Interviewer: The target is a carboxymuconolactone decarboxylase family protein from Actinomycetes.

Target sequence: MTENNSRIQLRSVMPETSRAQYAVTDTIIARATELGIPRAVLELAFVRVSQVNRCAYCTDVHSRLATKFYTEAGESAEDITRKFALAPGWREAAGVYTDLERAGLDIAEAVTSVEHGALPDEDYDRLRAQLGDDVLTVFLMGCINMNVFNRIHLFSHTVVGQP

Starting binder: EEKVYAAVYKDNNGEVVVNLYSEDFTVDDMDFDDFLNEDPDVADFFESVKDGSSLTVYLDASGFTDEEVEQLVAQIKKVYPDADIKLVYA

Folding the sequences together gives this model.
Amino acid sequence: MTENNSRIQLRSVMPETSRAQYAVTDTIIARATELGIPRAVLELAFVRVSQVNRCAYCTDVHSRLATKFYTEAGESAEDITRKFALAPGWREAAGVYTDLERAGLDIAEAVTSVEHGALPDEDYDRLRAQLGDDVLTVFLMGCINMNVFNRIHLFSHTVVGQP
Amino acid sequence: EEKVYAAVYKDNNGEVVVNLYSEDFTVDDMDFDDFLNEDPDVADFFESVKDGSSLTVYLDASGFTDEEVEQLVAQIKKVYPDADIKLVYA
């Protein structure tokens, strides 16, 4: 039984806005696919965004989705579990993440904790040189978009999904 | 050419909800079953839009298991075989 929730269900009360937000998500994912960005890596970054914002709903949704894509890519269940468990400490987790995964985690934290600045120029330039403009843009826009949905669910008190 | 959109998602009460609209017409906040069974409001909507209008369905899969998503897609395609169904995890 779904828990009774007295909060405004933001997705329901402005349906045209919600549709537009879904379209934004679709275009970002489509661009990521065009560029060959592994979906699992992008979803890992979204898990990190959701962890930082303490959005249980989005952490649950996107960790399940990342697990699906990592499994399809041939990652073991043990390695997948470690990627999520160690994500808050990724800088200290040598040998757990690829260079692309580390870049995504770095961007996820920077986008989400903007009160610390939007990356020092040195770090921005390093990520840009590593990824190129197009890939960096997708990670930035994807993480910005994930922040939007985190806040929608947090303010709506969206209940963690039941199968 | 007229574009028709549906957003399909699970609300916070666990109900599958559909928002259906075009540039000129809207049917909001219907149950998924009413959307599939062409409830009178849905039928009136489709009578009002131009023949040959394209339907895009944004299915917010975040509230569903993979199995549920497969079922929802199949159900939508059975009623709306030409719909462009886009899976979104919001």
């Amino acid at each position: 039984m779904t828990e009774n929730n007295s909060r405004i269900q933001l997705r329901s009360v402005m349906p045209e806005t919600s549709r537009a937000q879904y379209a934004v998500t679709d275009t970002i994912i489509a661009r990521a696919t065009e560029l060959g960005i592994p979906r699992a890596v992008l979803e890992l970054a979204f898990v990190r965004v959701s962890q930082v914002n303490r959005c249980a709903y989005c952490t649950d949704v996107h960790s399940r989705l990342a697990t699906k894509f990592y499994t399809e890519a041939g990652e073991s269940a043990e390695d997948i579990t470690r990627k999520f468990a160690l994500a808050p400490g990724w800088r200290e987790a040598a040998g757990v993440y690829t260079d692309l995964e580390r870049a995504g985690l770095d961007i996820a934290e920077a986008v989400t904790s903007v009160e610390h600045g939007a990356l020092p120029d040195e770090d921005y330039d390093r990520l840009r040189a590593q990824l190129g403009d197009d890939v960096l843009t997708v990670f930035l826009m994807g993480c910005i978009n994930m922040n939007v949905f985190n806040r929608i669910h947090l303010f709506s008190h969206t209940v963690v999904g039941q199968p | 050419e007229e574009k028709v959109y549906a957003a399909v998602y699970k609300d916070n009460n666990g109900e599958v909800v559909v928002n259906l609209y075009s540039e000129d017409f809207t049917v909001d906040d219907m149950d998924f079953d009413d959307f599939l069974n062409e409830d009178p409001d849905v039928a009136d909507f489709f009578e009002s839009v131009k023949d040959g209008s394209s339907l895009t369905v944004y299915l917010d899969a975040s509230g569903f298991t993979d199995e549920e998503v497969e079922q929802l897609v199949a159900q939508i395609k059975k009623v709306y075989p030409d719909a462009d169904i886009k899976l979104v995890y919001a």

Designer: Every structure and outcome here comes from computation, and none from measurement.

Interviewer: Would you expect Y9F to bind less well than the starting design, our reference?

Designer: No, better binding is predicted. Tyr9, on the binder's first strand, packs on target Arg11 and hydrogen-bonds to Ser12. Phe9 only grazes those two and target Tyr22, while binder Val88 gains contact with target Asp26. The hydroxyl seems dispensable, though the contacts don't explain the gain. Y9F joins the reference.

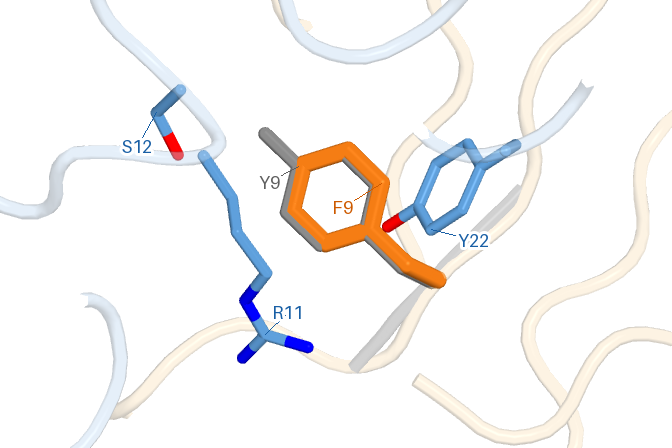
Y9F near target Arg11, Ser12 and Tyr22, with the old side chain gray, the new one orange and target residues blue. Dashes in these pictures mark polar contacts in a single prediction; only those that persist from model to model count as bonds in the text.

Interviewer: Which is predicted to bind more tightly, the Y89M mutant or the reference?

Designer: The reference, by a large predicted margin. Tyr89, near the binder's C-terminus, rests on target Leu65. With methionine, no reliable binding pose emerges. A flexible chain may be a poor substitute for a flat ring.

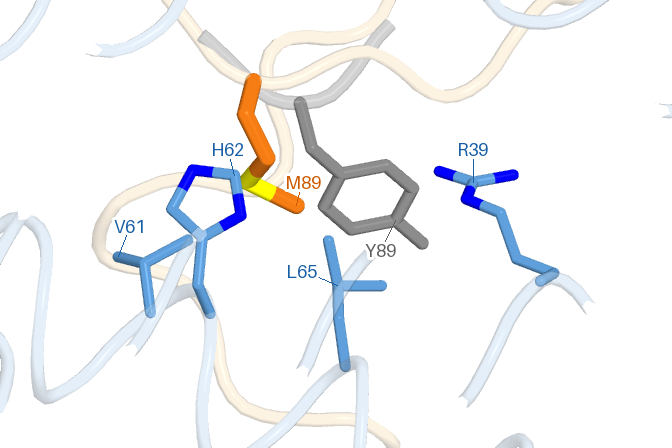
Y89M with target Arg39, Val61, His62 and Leu65.

Interviewer: Is Y58I expected to bind more tightly or more loosely?

Designer: Far more loosely, the prediction says. Tyr58, on the binder's fourth strand, lies across target Arg19, Tyr22, Ala23 and Asp26. Isoleucine reaches only Tyr22, and binder Lys86 and Val88 also stop packing on Asp26. Small gains elsewhere apparently can't replace the ring's coverage of that helix.

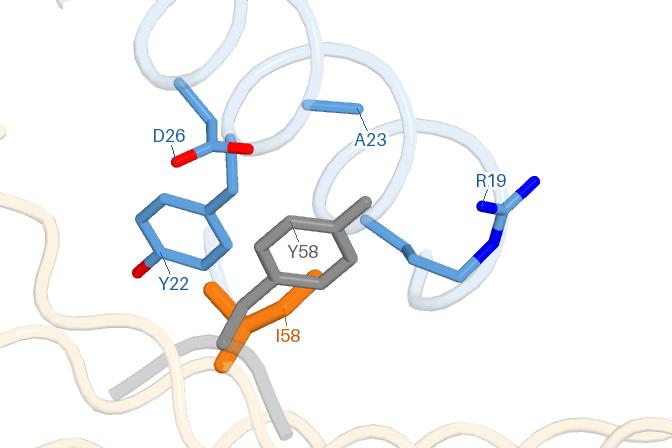
Y58I with target Arg19, Tyr22, Ala23 and Asp26.

Interviewer: Suppose I introduce F9L. What happens to binding?

Designer: Predicted binding drops sharply, leaving no dependable pose. Phe9 touches target Arg11, Ser12 and Tyr22 only lightly, so lost contacts hardly account for it. Since both tyrosine and phenylalanine support a pose, I infer that the ring matters.

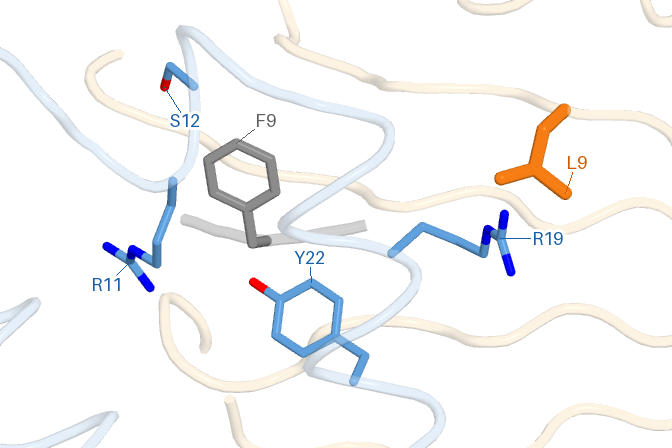
F9L laid onto the earlier design's pose, with target Arg11, Ser12, Arg19 and Tyr22.

Interviewer: Does Y89F improve or worsen binding?

Designer: It worsens predicted binding, though less than methionine does. Phe89 keeps target Leu65 and adds Val61, and binder Phe9 settles against target Ser12. Those contacts don't explain the decline. The ring seems to preserve the pose, with tyrosine's hydroxyl contributing something more.

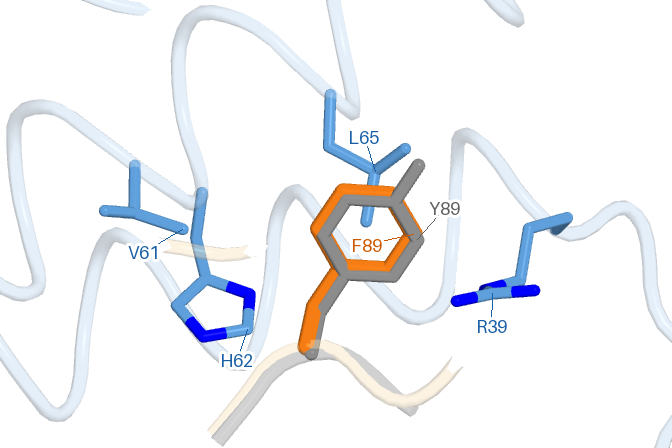
Y89F with target Arg39, Val61, His62 and Leu65.

Interviewer: Is A7L expected to bind less well than the reference?

Designer: Yes, weaker binding is predicted. Ala7, on the binder's first strand, sits against target Tyr22. Leucine keeps that contact and reaches target Ser18, but binder Tyr58 and Val88 both lose target Asp26. The extra bulk may nudge the sheet away from the helix.

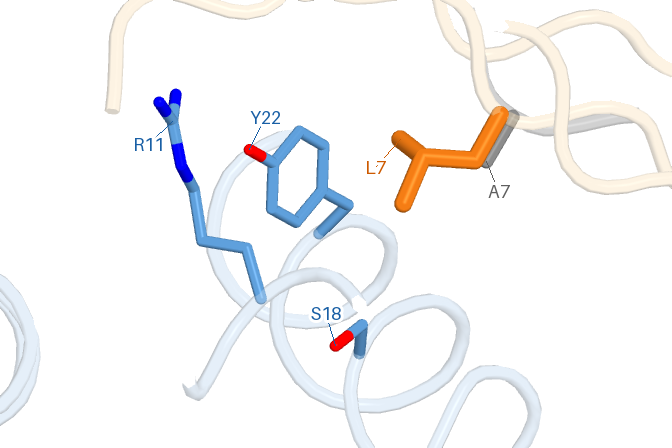
A7L with target Arg11, Ser18 and Tyr22.

Interviewer: Compare G63V with the reference. Which binds more tightly in the prediction?

Designer: The reference is predicted to be much tighter. Gly63, in a binder loop, just brushes target Tyr57, and the valine mutant can't be placed with confidence. The loop may need glycine's backbone freedom, or have little room for a branched side chain.

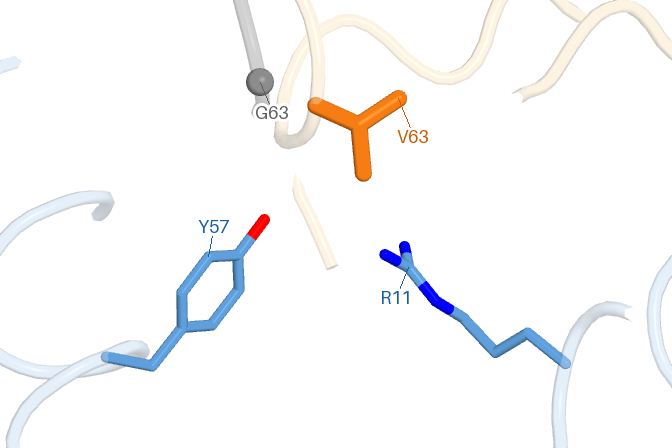
G63V with target Arg11 and Tyr57.

Interviewer: Is D29R+G63E tighter or looser than the reference?

Designer: Looser, as modelled. Both binder loop positions start with only glancing contacts. Arg29 now packs on target Ser12 and hydrogen-bonds to its backbone. Glu63 forms a salt bridge with target Arg11, and packs on and hydrogen-bonds to Tyr57. Losing glycine might outweigh all that, but the two mutations can't be separated.

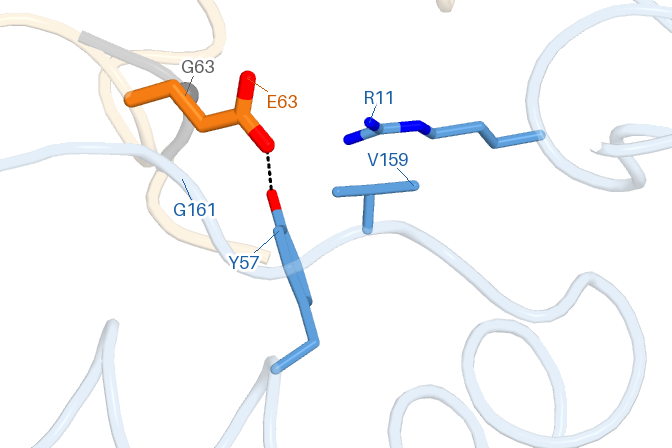
G63E with target Arg11, Tyr57, Val159 and Gly161.

Interviewer: What happens if I make Y58H?

Designer: Expected binding falls steeply, and no convincing pose remains. Histidine keeps a ring, but it is smaller and more polar, and probably can't reproduce tyrosine's packing from target Arg19 to Asp26.

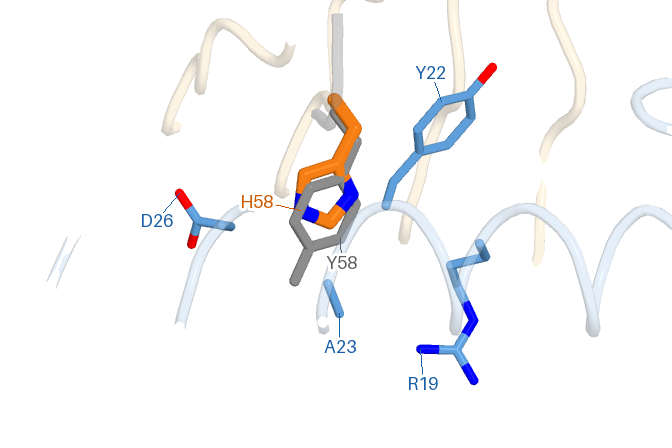
Y58H with target Arg19, Tyr22, Ala23 and Asp26.

Interviewer: And does Y58A improve or worsen it?

Designer: It greatly worsens predicted binding, again without a trustworthy pose. Alanine removes nearly all of the side chain that covers the target helix. Together with isoleucine and histidine, this suggests the position needs a large aromatic surface.

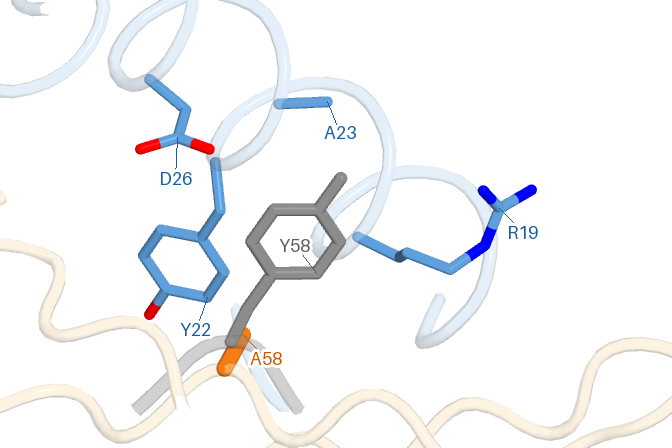
Y58A with target Arg19, Tyr22, Ala23 and Asp26.

Interviewer: Would you expect K10R+A90E to bind less well than the reference?

Designer: No, comparable binding is expected. Binder Lys10 has a backbone hydrogen bond to target Arg11, which Arg10 merely skims. The binder's terminal Ala90 packs on target Tyr22 and Phe149, and its backbone bonds to His153. Glu90 keeps that packing, forms a salt bridge with Arg11, and hydrogen-bonds to Tyr22, His153 and His62. Meanwhile, binder Ser62 loses its bond to target Tyr57. Gains and losses may cancel, and neither mutation is kept.

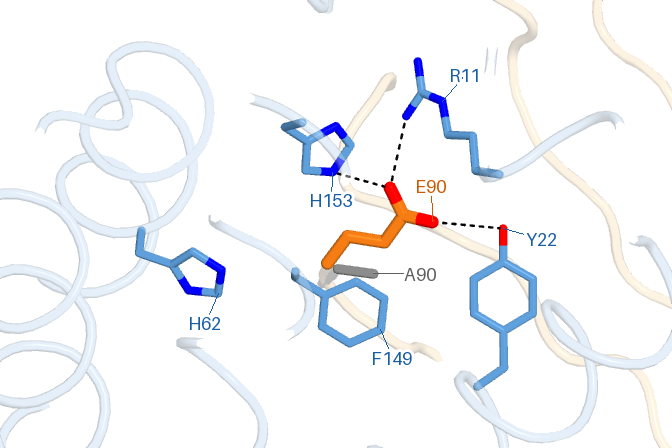
A90E with target Arg11, Tyr22, His62, Phe149 and His153.

Interviewer: Between S62L and the reference, which is tighter?

Designer: The reference, by far, in the prediction. Ser62, in a binder loop, hydrogen-bonds to target Tyr57 and packs on Val61. Leucine yields no credible pose. It can't make that bond and probably crowds the site.

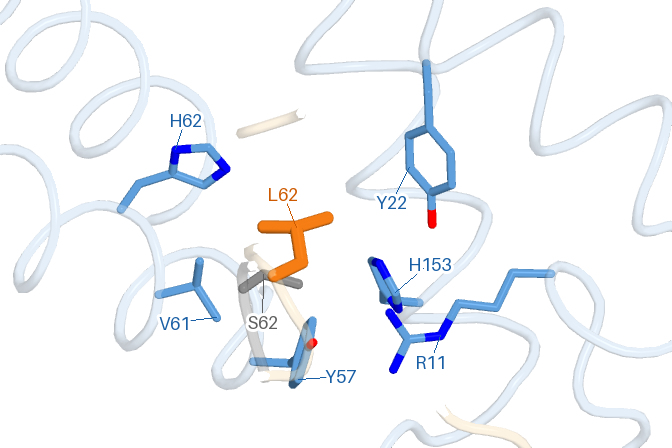
S62L with target Arg11, Tyr22, Tyr57, Val61, His62 and His153.

Interviewer: Is Y89I modelled as binding more tightly or more loosely?

Designer: Much more loosely, by prediction. Like methionine, isoleucine leaves the pose uncertain. Only the aromatic residues tried here give a clear contact with target Leu65, so being hydrophobic seems insufficient.

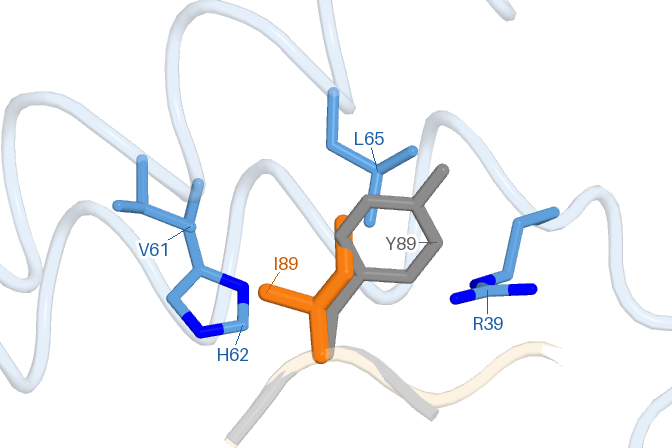
Y89I with target Arg39, Val61, His62 and Leu65.

Interviewer: Say I introduce S62F. What does binding do?

Designer: Computed binding decreases heavily, and the pose is again unresolved. Like leucine, phenylalanine replaces serine's hydroxyl with nonpolar bulk. The space beside target Tyr57 and Val61 appears to suit something small and polar.

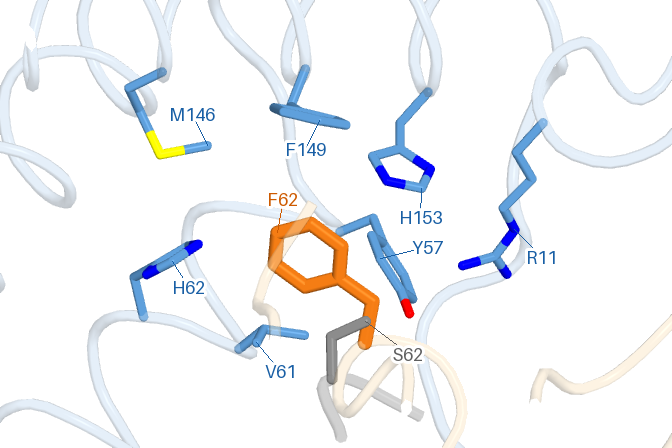
S62F with target Arg11, Tyr57, Val61, His62, Met146, Phe149 and His153.

Interviewer: Does D24V improve or worsen binding?

Designer: It improves predicted binding greatly. Asp24, on the binder's third strand, has no steady target contact, whereas valine packs on target Ser12 and Pro15. Binder Phe9 also packs on target Tyr22, and binder Tyr5 and Asn19 gain hydrogen bonds to target Arg19, though binder Tyr21 stops packing on it. Valine suits a strand and probably meets proline's nonpolar ring better than a carboxylate can. The reference now carries Y9F+D24V.

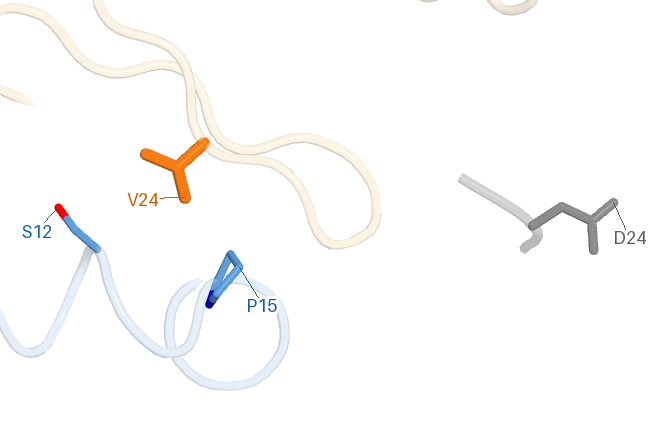
D24V with target Ser12 and Pro15, the old binder laid onto the new pose.

Interviewer: Would you expect Y21D+S22G to weaken binding?

Designer: No, stronger binding is expected. In this binder loop, Tyr21 has a backbone hydrogen bond to target Arg19, while Asp21 makes no lasting contact. Ser22 grazes target Pro15 and Glu16, and Gly22 only Pro15. The bonds from binder Tyr5 and Asn19 to Arg19 go too, but binder Asn12 gains hydrogen bonds to the backbone of target Arg7 and Ile8, and packs on Ser156. A trimmed loop may let the binder seat differently, though neither mutation can be credited alone. Both join the reference.

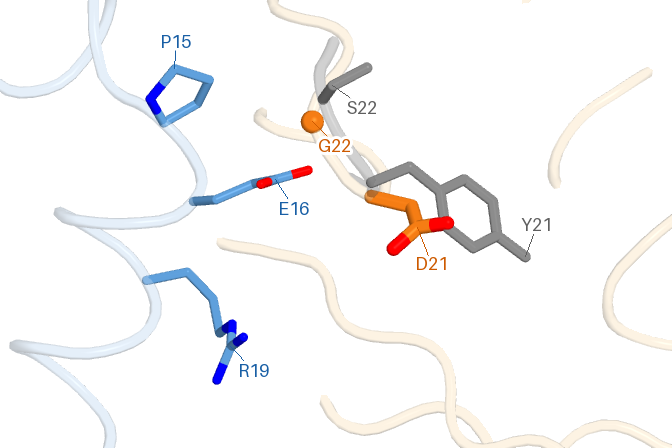
Y21D+S22G with target Pro15, Glu16 and Arg19.

Interviewer: Which is expected to bind more tightly, G22Y or the reference?

Designer: The reference, with a wide predicted lead. Where glycine scarcely meets target Pro15, the binder's new tyrosine packs on and hydrogen-bonds to target Glu16. But binder Asn12 loses its contacts with target Arg7, Ile8 and Ser156. Bulk in this loop may shift the binder at the expense of those contacts.

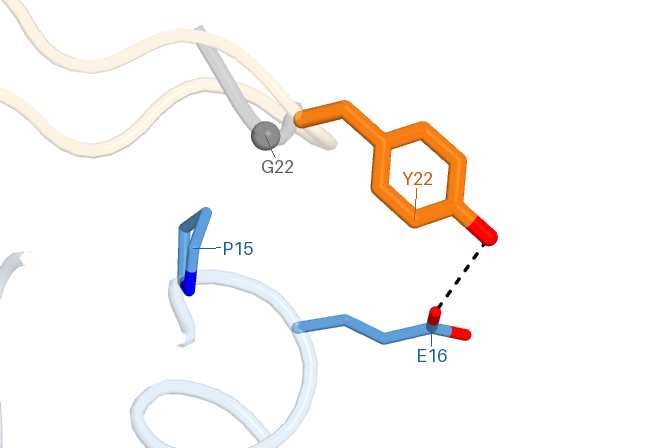
G22Y with target Pro15 and Glu16.

Interviewer: Is V88I+A90V tighter or looser?

Designer: It is predicted to be far looser. Ile88, on the binder's fifth strand, touches target Tyr22, Thr25 and Asp26, just as valine does. Val90 keeps alanine's contacts and adds target Thr25. Yet binder Asn12 again loses target Arg7, Ile8 and Ser156. The combined bulk may displace the binder, but neither mutation can be singled out.

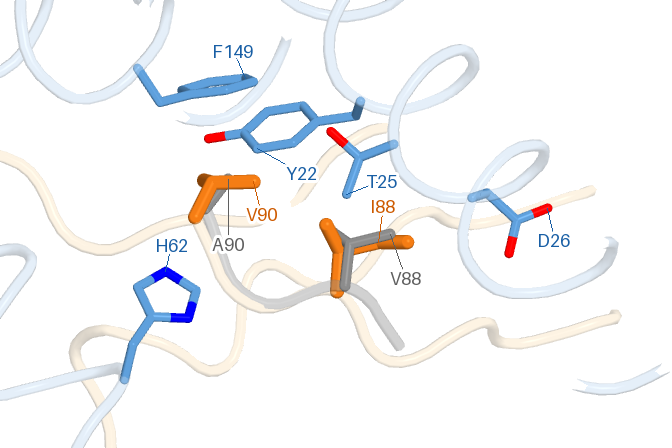
V88I+A90V with target Tyr22, Thr25, Asp26, His62 and Phe149.

Interviewer: Which design is best overall?

Designer: The one carrying Y9F+Y21D+S22G+D24V. It has a confidently modelled interface and is predicted to bind far better than the start.

Final binder: EEKVYAAVFKDNNGEVVVNLDGEVFTVDDMDFDDFLNEDPDVADFFESVKDGSSLTVYLDASGFTDEEVEQLVAQIKKVYPDADIKLVYA

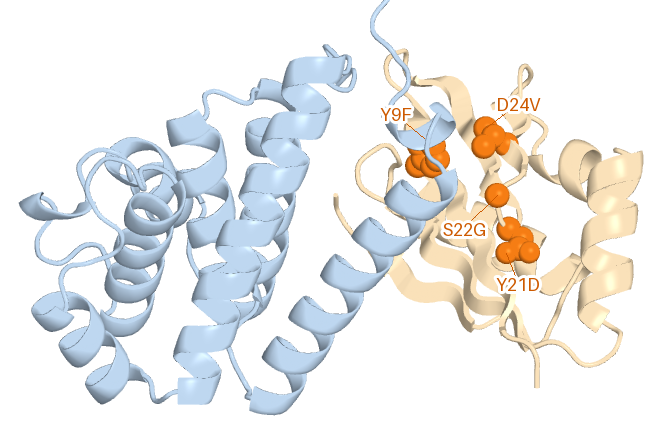
The final complex, with the target pale blue, the binder pale orange and side chains that differ from the start as orange spheres.

Interviewer: So what does this target want from a binder?

Designer: The predictions favor a sheet lying close against the helix that carries target Tyr22. On the binder, that means Tyr58 spanning the helix, with compact Ala7 and Val88 alongside. They also favor Phe9 beside target Arg11 and Tyr22, Tyr89 on target Leu65, and nonpolar Val24 on target Ser12 and Pro15.

Polar contacts surround that packing. Binder Asp60, Asp66 and Lys86 pair with target Arg11, Lys68 and Asp26, respectively, though none is varied here. Binder Asn12 bonds to the backbone of target loops, and small, polar Ser62 bonds to target Tyr57.

The predictions favor keeping glycine at binder positions 22 and 63. They argue against giving up the rings at 9, 58 and 89, and against added bulk at 7, at 62, or at 88 and 90 together. Extra contacts at one position often fail to help, particularly when contacts elsewhere are lost.